Scientist: The target is an SH3 domain-containing protein from Ktedonobacterales, possibly just one domain of it, and the binder is a nanobody.

Target: MNRPQADPRRTCHVTKDYQASSPDPISVEAYESFAVSEKRSAWEDNPAWIWVWCTDQRGKSGWMPKNIIHMDADTKVGMTSSAYNAIELTVTVGQKLTIEHEESGWYWCYDQLGNHGWVPISHVLILS

Starting binder: EVQLVESGGGVVQPGGSLRLSCAASGFTISDYGMYWYRQAAGIERELIASISDVGYAFYVDSVKGRFTISRDNSENTMYLQMNSLRAEDTGLYYCAKEDPYGLRPGPGSPNYRYWGQGTLVTVSS

Predicted starting complex, target first:
């Protein structure tokens, strides 16, 4: 990637261990269709952090953030404007991560080895 | 005890049609998402179609427009109507029931299924 840096990414350190729970979870490409169920659940009971149970074209099911889902009114199937991969990052206390974005109570991060994955916001502290 | 029994498979010519059935017992199919998968020899099972607990149908691109998933809640049975069959549709067809969702929302949640025994579909001239 050769573009000039417009905004520095935030960094954080891990304050509580987190173990990834699924090695090959639901994953969709931008504009790829997927099945949307009626099941909803809030991360940490926060009504702004609603997740929807979905199934991708490989048959993997999992939670996707409601905020990123666009449902086609005619076909009633879901899609997203950007790729979504539900892979989590296994991390240990004291580890430094770079945050790329935030969604519904989780950070999409990468570690010092370049691995990407989700980490709960509650498990990290932003470095100022 | 959850049981799923597929039927309706058989040998059909290209361009032909078959209707598969999945008879469910031990649970009410309208309470769960239900799925059809197929497995060609030497390949992992692949999703074909699903129907949500409220009846929304989803189809993978390779069968969209040719296959129709449906269910009859009074008979506790799911169906797959397969039209315009092609040689690449040959395989063992399974129905599957959604297992309980992961206990917490968020990424990475485990995905569990209950499976039937499968019914064989062969498309050959």
């Amino acid at each position: 990637m050769n573009r000039p840096q417009a905004d520095p990414r935030r960094t954080c350190h891990v304050t509580k261990d987190y173990q990834a729970s699924s090695p090959d979870p639901i994953s969709v490409e931008a504009y790829e269709s997927f099945a949307v169920s009626e099941k909803r659940s809030a991360w940490e009971d926060n009504p702004a952090w609603i997740w929807v149970w979905c199934t991708d074209q490989r048959g993997k099911s999992g939670w996707m953030p409601k905020n990123i889902i666009h449902m086609d009114a005619d076909t009633k199937v879901g899609m997203t404007s950007s790729a979504y991969n539900a892979i989590e990052l296994t991390v240990t206390v004291g580890q430094k991560l770079t945050i790329e974005h935030e969604e519904s109570g989780w950070y999409w991060c990468y570690d010092q080895l370049g691995n990407h994955g989700w980490v709960p916001i509650s498990h990290v502290l932003i470095l100022s | 005890e959850v049981q799923l029994v597929e039927s309706g498979g058989g040998v059909v010519q290209p361009g032909g049609s078959l209707r598969l059935s999945c008879a469910a017992s031990g649970f009410t199919i309208s309470d769960y998402g239900m799925y059809w998968y197929r497995q060609a020899a030497g390949i992992e099972r692949e999703l074909i179609a699903s129907i949500s607990d409220v009846g929304y149908a989803f189809y993978v691109d390779s069968v969209k427009g040719r296959f129709t998933i449906s269910r009859d809640n009074s008979e506790n049975t799911m169906y797959l109507q397969m039209n315009s069959l092609r040689a690449e549709d040959t395989g063992l067809y399974y129905c599957a029931k959604e297992d309980p969702y992961g206990l917490r929302p968020g990424p990475g949640s485990p995905n569990y299924r209950y499976w039937g025994q499968g019914t064989l579909v062969t498309v050959s001239s």

What is the site like?

Colleague: It is mostly strands, with target tryptophans such as W51, W53 and W63, bordered by loops carrying E38, K39 and E88. Numbering is sequential along each chain, including the nanobody. All structures and binding effects here are computed, not measured. Each mutant is built from and compared with the reference, the best design so far.

Scientist: What does G102->M do in the binder's CDR3?

Colleague: It is predicted to be harmless, with no gain, so the reference stays. Neither residue steadily touches the target, which may explain the tolerance, although binder P105 and S109 lose contacts with target A42 and W63, respectively.

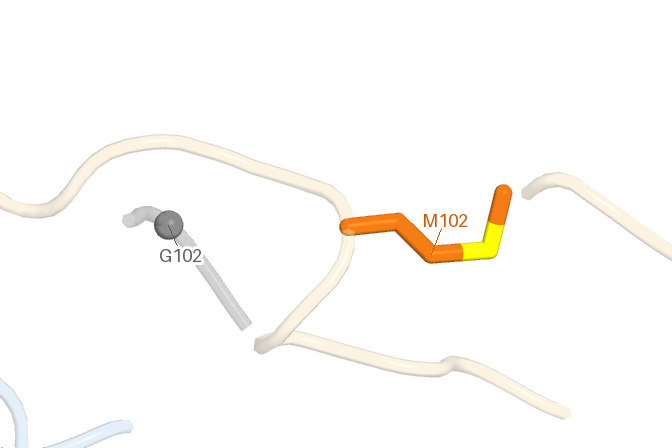
G102->M, with no target residue near enough to draw; close-ups show old side chains gray, new ones orange and target residues blue. Dashes in these pictures mark polar contacts in a single prediction; the description keeps to bonds found in a majority of the models.

Scientist: And F58->L + R104->S?

Colleague: Predicted affinity falls. In the reference, CDR2's F58 lies against target S33, F34, A35, Q57 and V77, while CDR3's R104 forms a salt bridge with target E88. Smaller side chains may sacrifice both, but the mutant cannot be placed reliably.

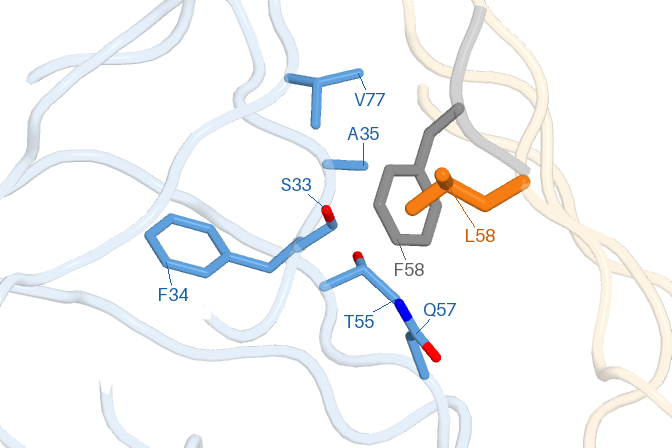
F58->L beside target F34, A35, Q57 and V77.

Scientist: What about D53->F + P107->A?

Colleague: The calculation disfavors it and leaves the pose uncertain. Phenylalanine cannot keep binder D53's salt bridge to target K39, and alanine probably fills less of P107's niche among target W51, W106 and W118. Either could be responsible.

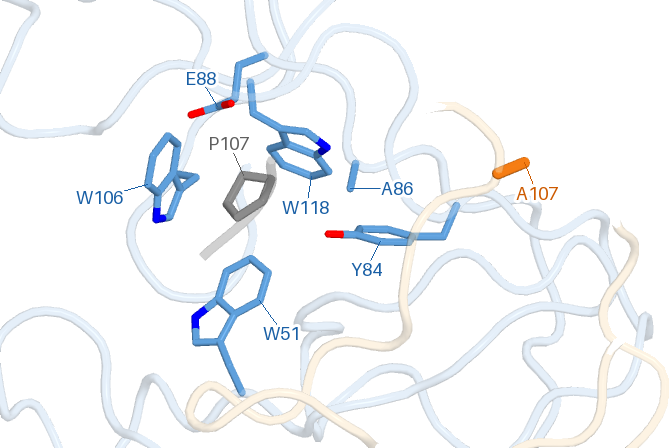
P107->A among target W51, W106 and W118.

Scientist: How does P100->I fare?

Colleague: Predicted affinity rises sharply, and this becomes the reference. Proline at this CDR3 position makes no lasting contact, whereas isoleucine rests against target K39 and W53. Its branched hydrocarbon plausibly suits both the lysine's aliphatic stem and the indole ring.

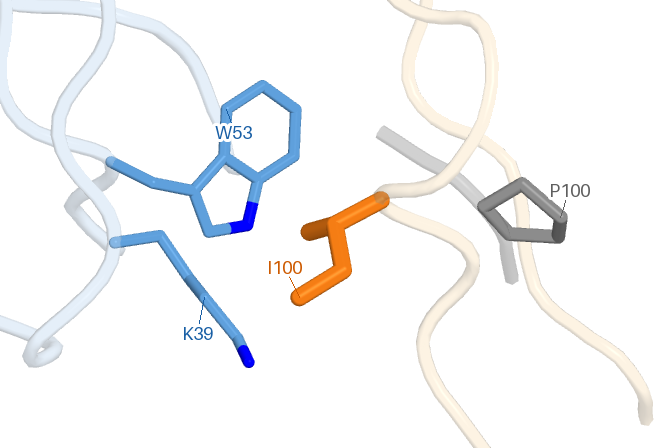
P100->I beside target K39 and W53.

Scientist: And P110->Y + N111->A?

Colleague: Predicted binding is about unchanged, so neither is kept. Binder position 110 only grazes the target either way. A111 exchanges asparagine's contacts with target K60 and S61 for packing against W53, which binder E98 now also leans on. Gains and losses may cancel.

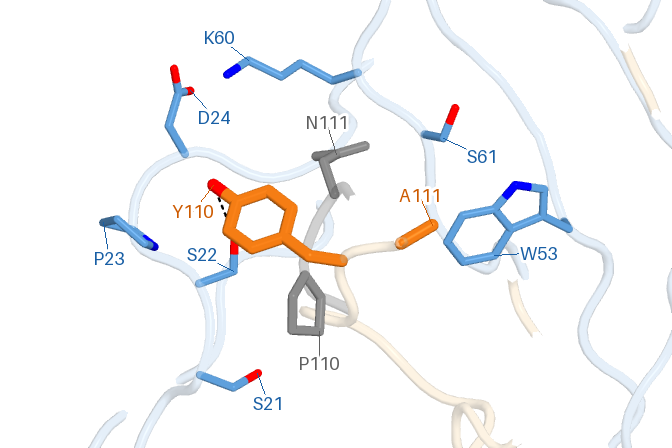
P110->Y + N111->A near target S22, W53, K60 and S61.

Scientist: What happens with Y56->F + N111->R?

Colleague: It is predicted to impair binding severely, and no dependable pose emerges. Binder Y56, lying against target K76, loses its hydroxyl. Arginine brings bulk and positive charge beside target K60, a possible repulsion, though the two effects cannot be separated.

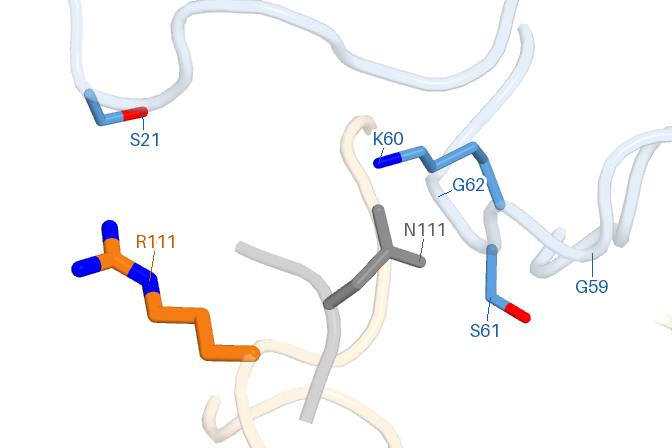
N111->R near target K60 and S61.

Scientist: And E98->M + R104->F?

Colleague: The calculation strongly disfavors the pair. Binder E98 hydrogen-bonds to target W53, and R104 to target Y18, besides pairing with E88. Nonpolar replacements presumably forfeit those bonds, but their placement is uncertain.

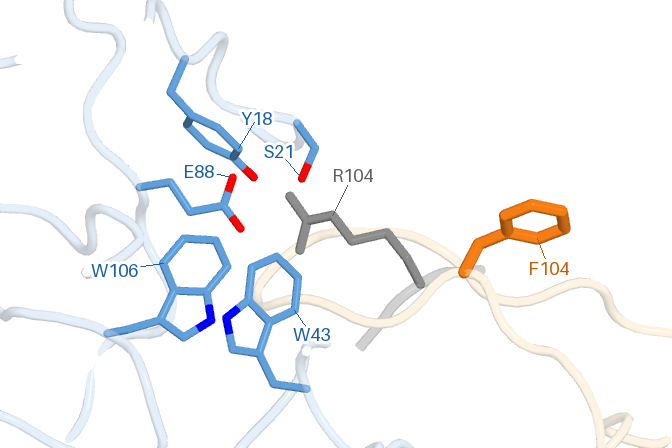
R104->F among target Y18, W43, E88 and W106.

Scientist: What of D53->Y + V54->H in CDR2?

Colleague: Predicted affinity falls steeply. Binder H54 and S52 gain hydrogen bonds to target E38, but tyrosine merely rests against E38 and K39, and binder N111 slips off target K60. Losing the salt bridge to K39 may outweigh the new contacts.

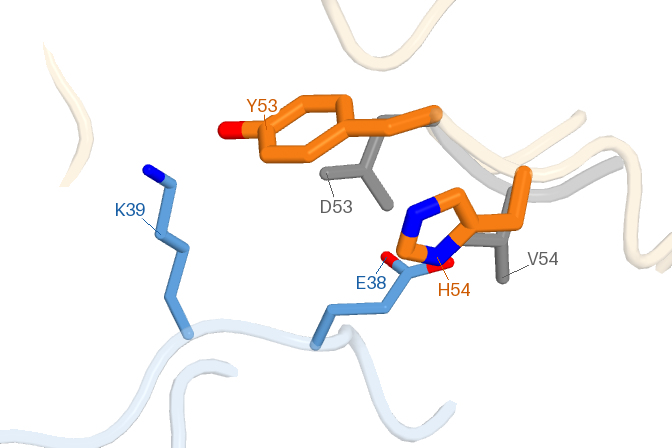
D53->Y + V54->H beside target E38 and K39.

Scientist: How about S109->G?

Colleague: It is predicted to be very harmful. Serine touches target W53 and hydrogen-bonds to W63; glycine offers only a backbone bond to target S21. The small polar side chain probably both anchors CDR3 and limits its flexibility.

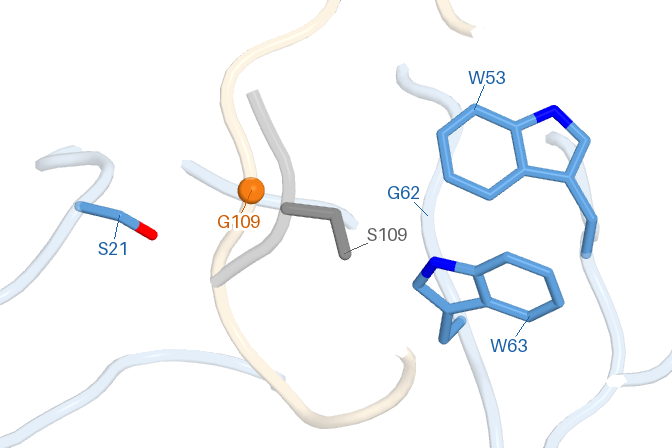
S109->G near target S21, W53 and W63.

Scientist: And V54->I + E98->T?

Colleague: Predicted binding is much weaker, with no trustworthy pose. Isoleucine may crowd target E38, which valine already touches, and threonine may be too short to keep glutamate's hydrogen bond to target W53.

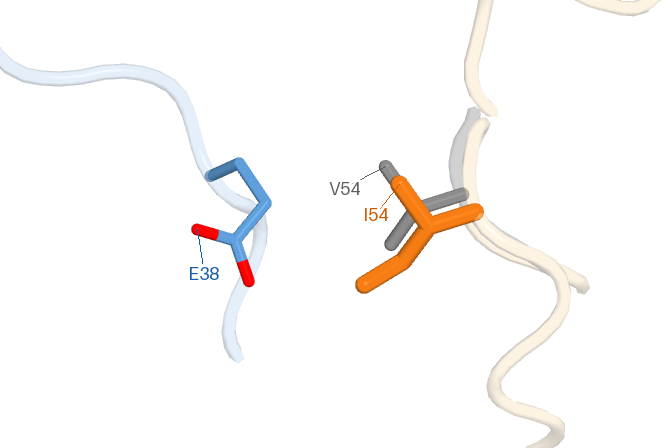
V54->I beside target E38.

Scientist: What does P107->E + P110->I do?

Colleague: It is heavily disfavored by the calculation. Binder P110 hardly meets the target, but P107 nestles among tryptophans beside target E88, where a partly buried negative charge should be costly. That remains an inference, since the mutant's pose is unresolved.

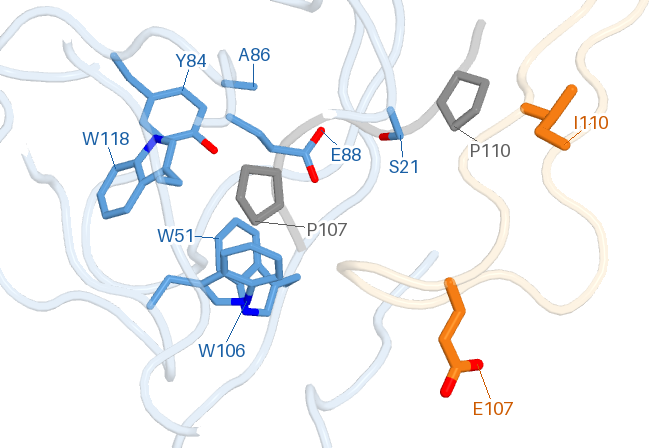
P107->E + P110->I near target S21, W51, E88 and W118.

Scientist: And D53->Y + R104->P?

Colleague: Predicted affinity drops greatly. The binder loses the charges that pair with target K39 and E88, and proline may also distort CDR3 where its backbone bonds to target W63. No reliable structure confirms this.

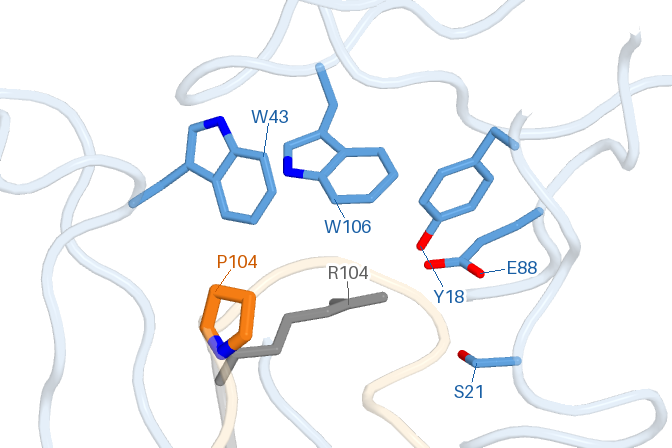
R104->P among target Y18, W43, E88 and W106.

Scientist: What about R104->A + G108->I?

Colleague: This is predicted to be highly harmful, and the pose is doubtful. Alanine lacks arginine's reach and charge, while isoleucine adds bulk where the binder's backbone approaches closely enough to bond with target S21 and A86.

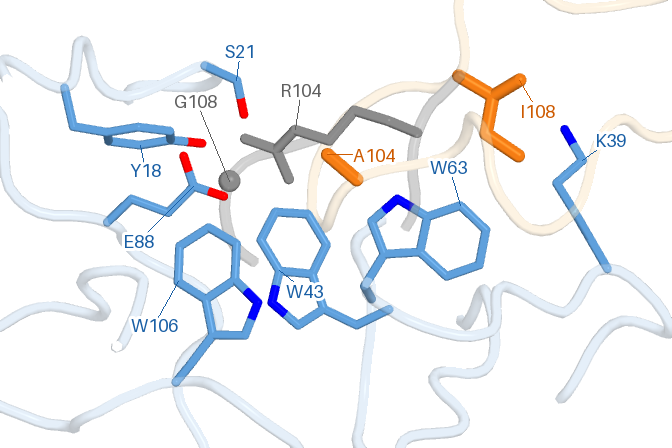
R104->A + G108->I near target Y18, S21, W63 and E88.

Scientist: How does V54->G + N111->A fare?

Colleague: It is predicted to improve binding and becomes the reference. G54 only brushes target E38, but neighboring binder D53 now lies against E38 and hydrogen-bonds to its backbone, perhaps because glycine makes room. A111 gives up asparagine's hydrogen bond and sits against target W53 and S61. Neither mutation appears alone, so the gain belongs to the pair.

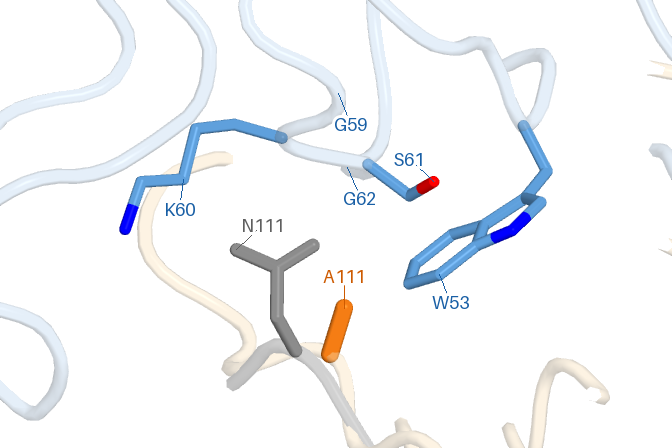
N111->A beside target W53, K60 and S61.

Scientist: And L103->S + G106->I?

Colleague: The calculation favors it, and both mutations join the reference. The old residues only skim the target. Now S103's backbone bonds to target S41, and I106 lays a hydrophobic side chain against target W106. Binder P107 and G108 gain backbone bonds to target W63 and E88, respectively, while losses include binder R104's bond to target Y18. The pair may seat CDR3 more snugly.

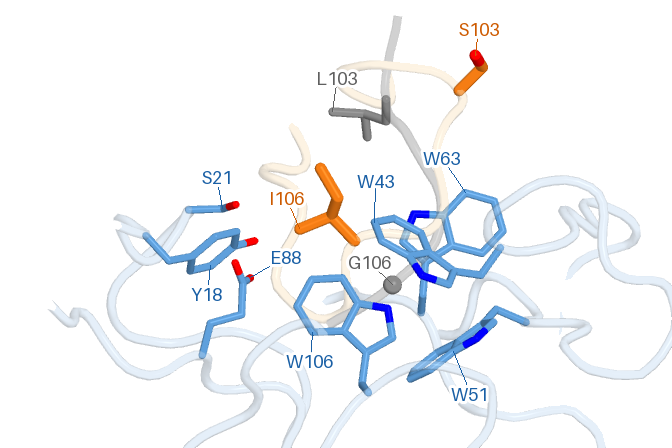
L103->S + G106->I among target W43, W51, W63 and W106.

Scientist: What happens with E98->L + S109->H?

Colleague: Predicted affinity falls sharply, without a credible pose. Leucine cannot reproduce E98's hydrogen bonds to target W53 and S61, and histidine may be too large for serine's place by target W53 and W63.

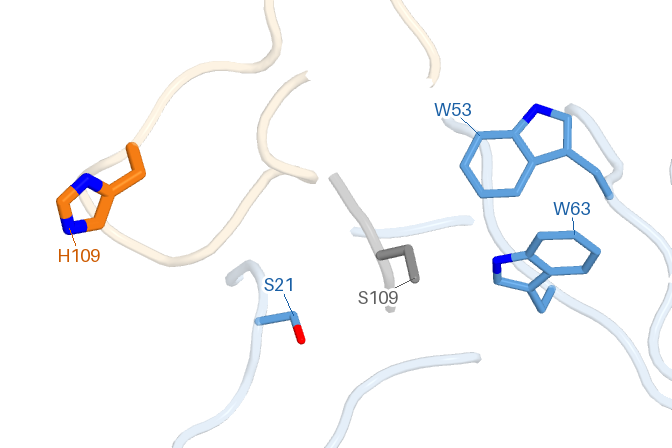
S109->H near target S21, W53 and W63.

Scientist: And G108->A?

Colleague: It is predicted to impair binding greatly. Alanine gains packing against target P25 and E88, but the backbone bond to target A86 disappears. Even a methyl group seems enough to disturb this close approach.

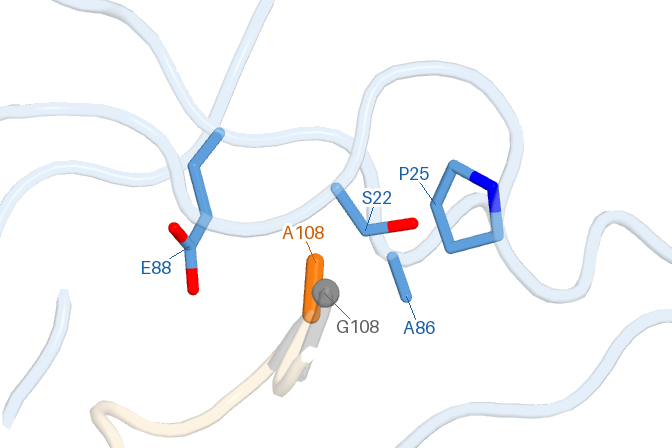
G108->A beside target P25, A86 and E88.

Scientist: What does R104->G do?

Colleague: The calculation strongly disfavors it and cannot settle on a pose. In this reference, R104 simply lies against target W43, so its contacts hardly explain so large a loss. Glycine may also loosen the loop.

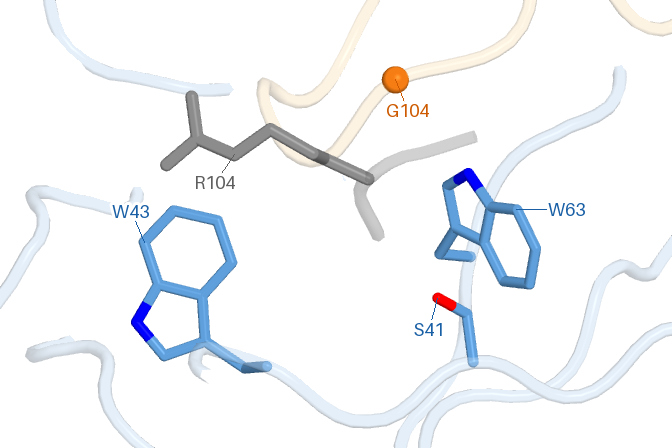
R104->G near target S41, W43 and W63.

Scientist: Which design ranks highest overall?

Colleague: The one carrying V54->G + P100->I + L103->S + G106->I + N111->A. It is predicted to bind far better than the start, with a confidently modelled interface.

Its sequence: EVQLVESGGGVVQPGGSLRLSCAASGFTISDYGMYWYRQAAGIERELIASISDGGYAFYVDSVKGRFTISRDNSENTMYLQMNSLRAEDTGLYYCAKEDIYGSRPIPGSPAYRYWGQGTLVTVSS

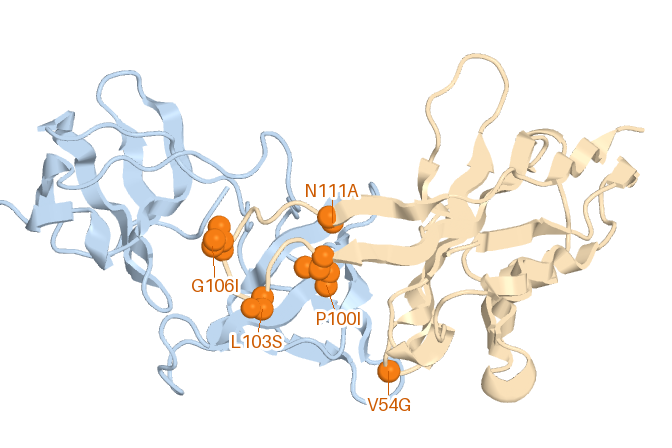
The final complex, with target pale blue, binder pale orange and side chains that differ from the start as orange spheres.

Scientist: So what does this target want from a binder?

Colleague: The predictions favor a CDR3 that fits nonpolar side chains against the target's tryptophans: binder I100 on W53, the clearest individual gain, and P105 and P107 around W51. S103 with I106, and G54 with A111, are favored as pairs. The binder's loop also does best with arginine at 104, glycine at 108 and serine at 109, each supported by a single mutation.

Around that core, the models place binder D53's negative charge by target K39, E98's carboxylate by target W53 and S61, and F58's ring against target F34 and V77. Evidence for keeping those, and P107, comes from double mutants. Binder Y35, Y37 and R113 add hydrogen bonds along target T55, G59 and S61, but are never varied. The predictions argue against removing those acidic groups, putting charge at 107, adding bulk at 108, or trimming 104 or 109 to glycine.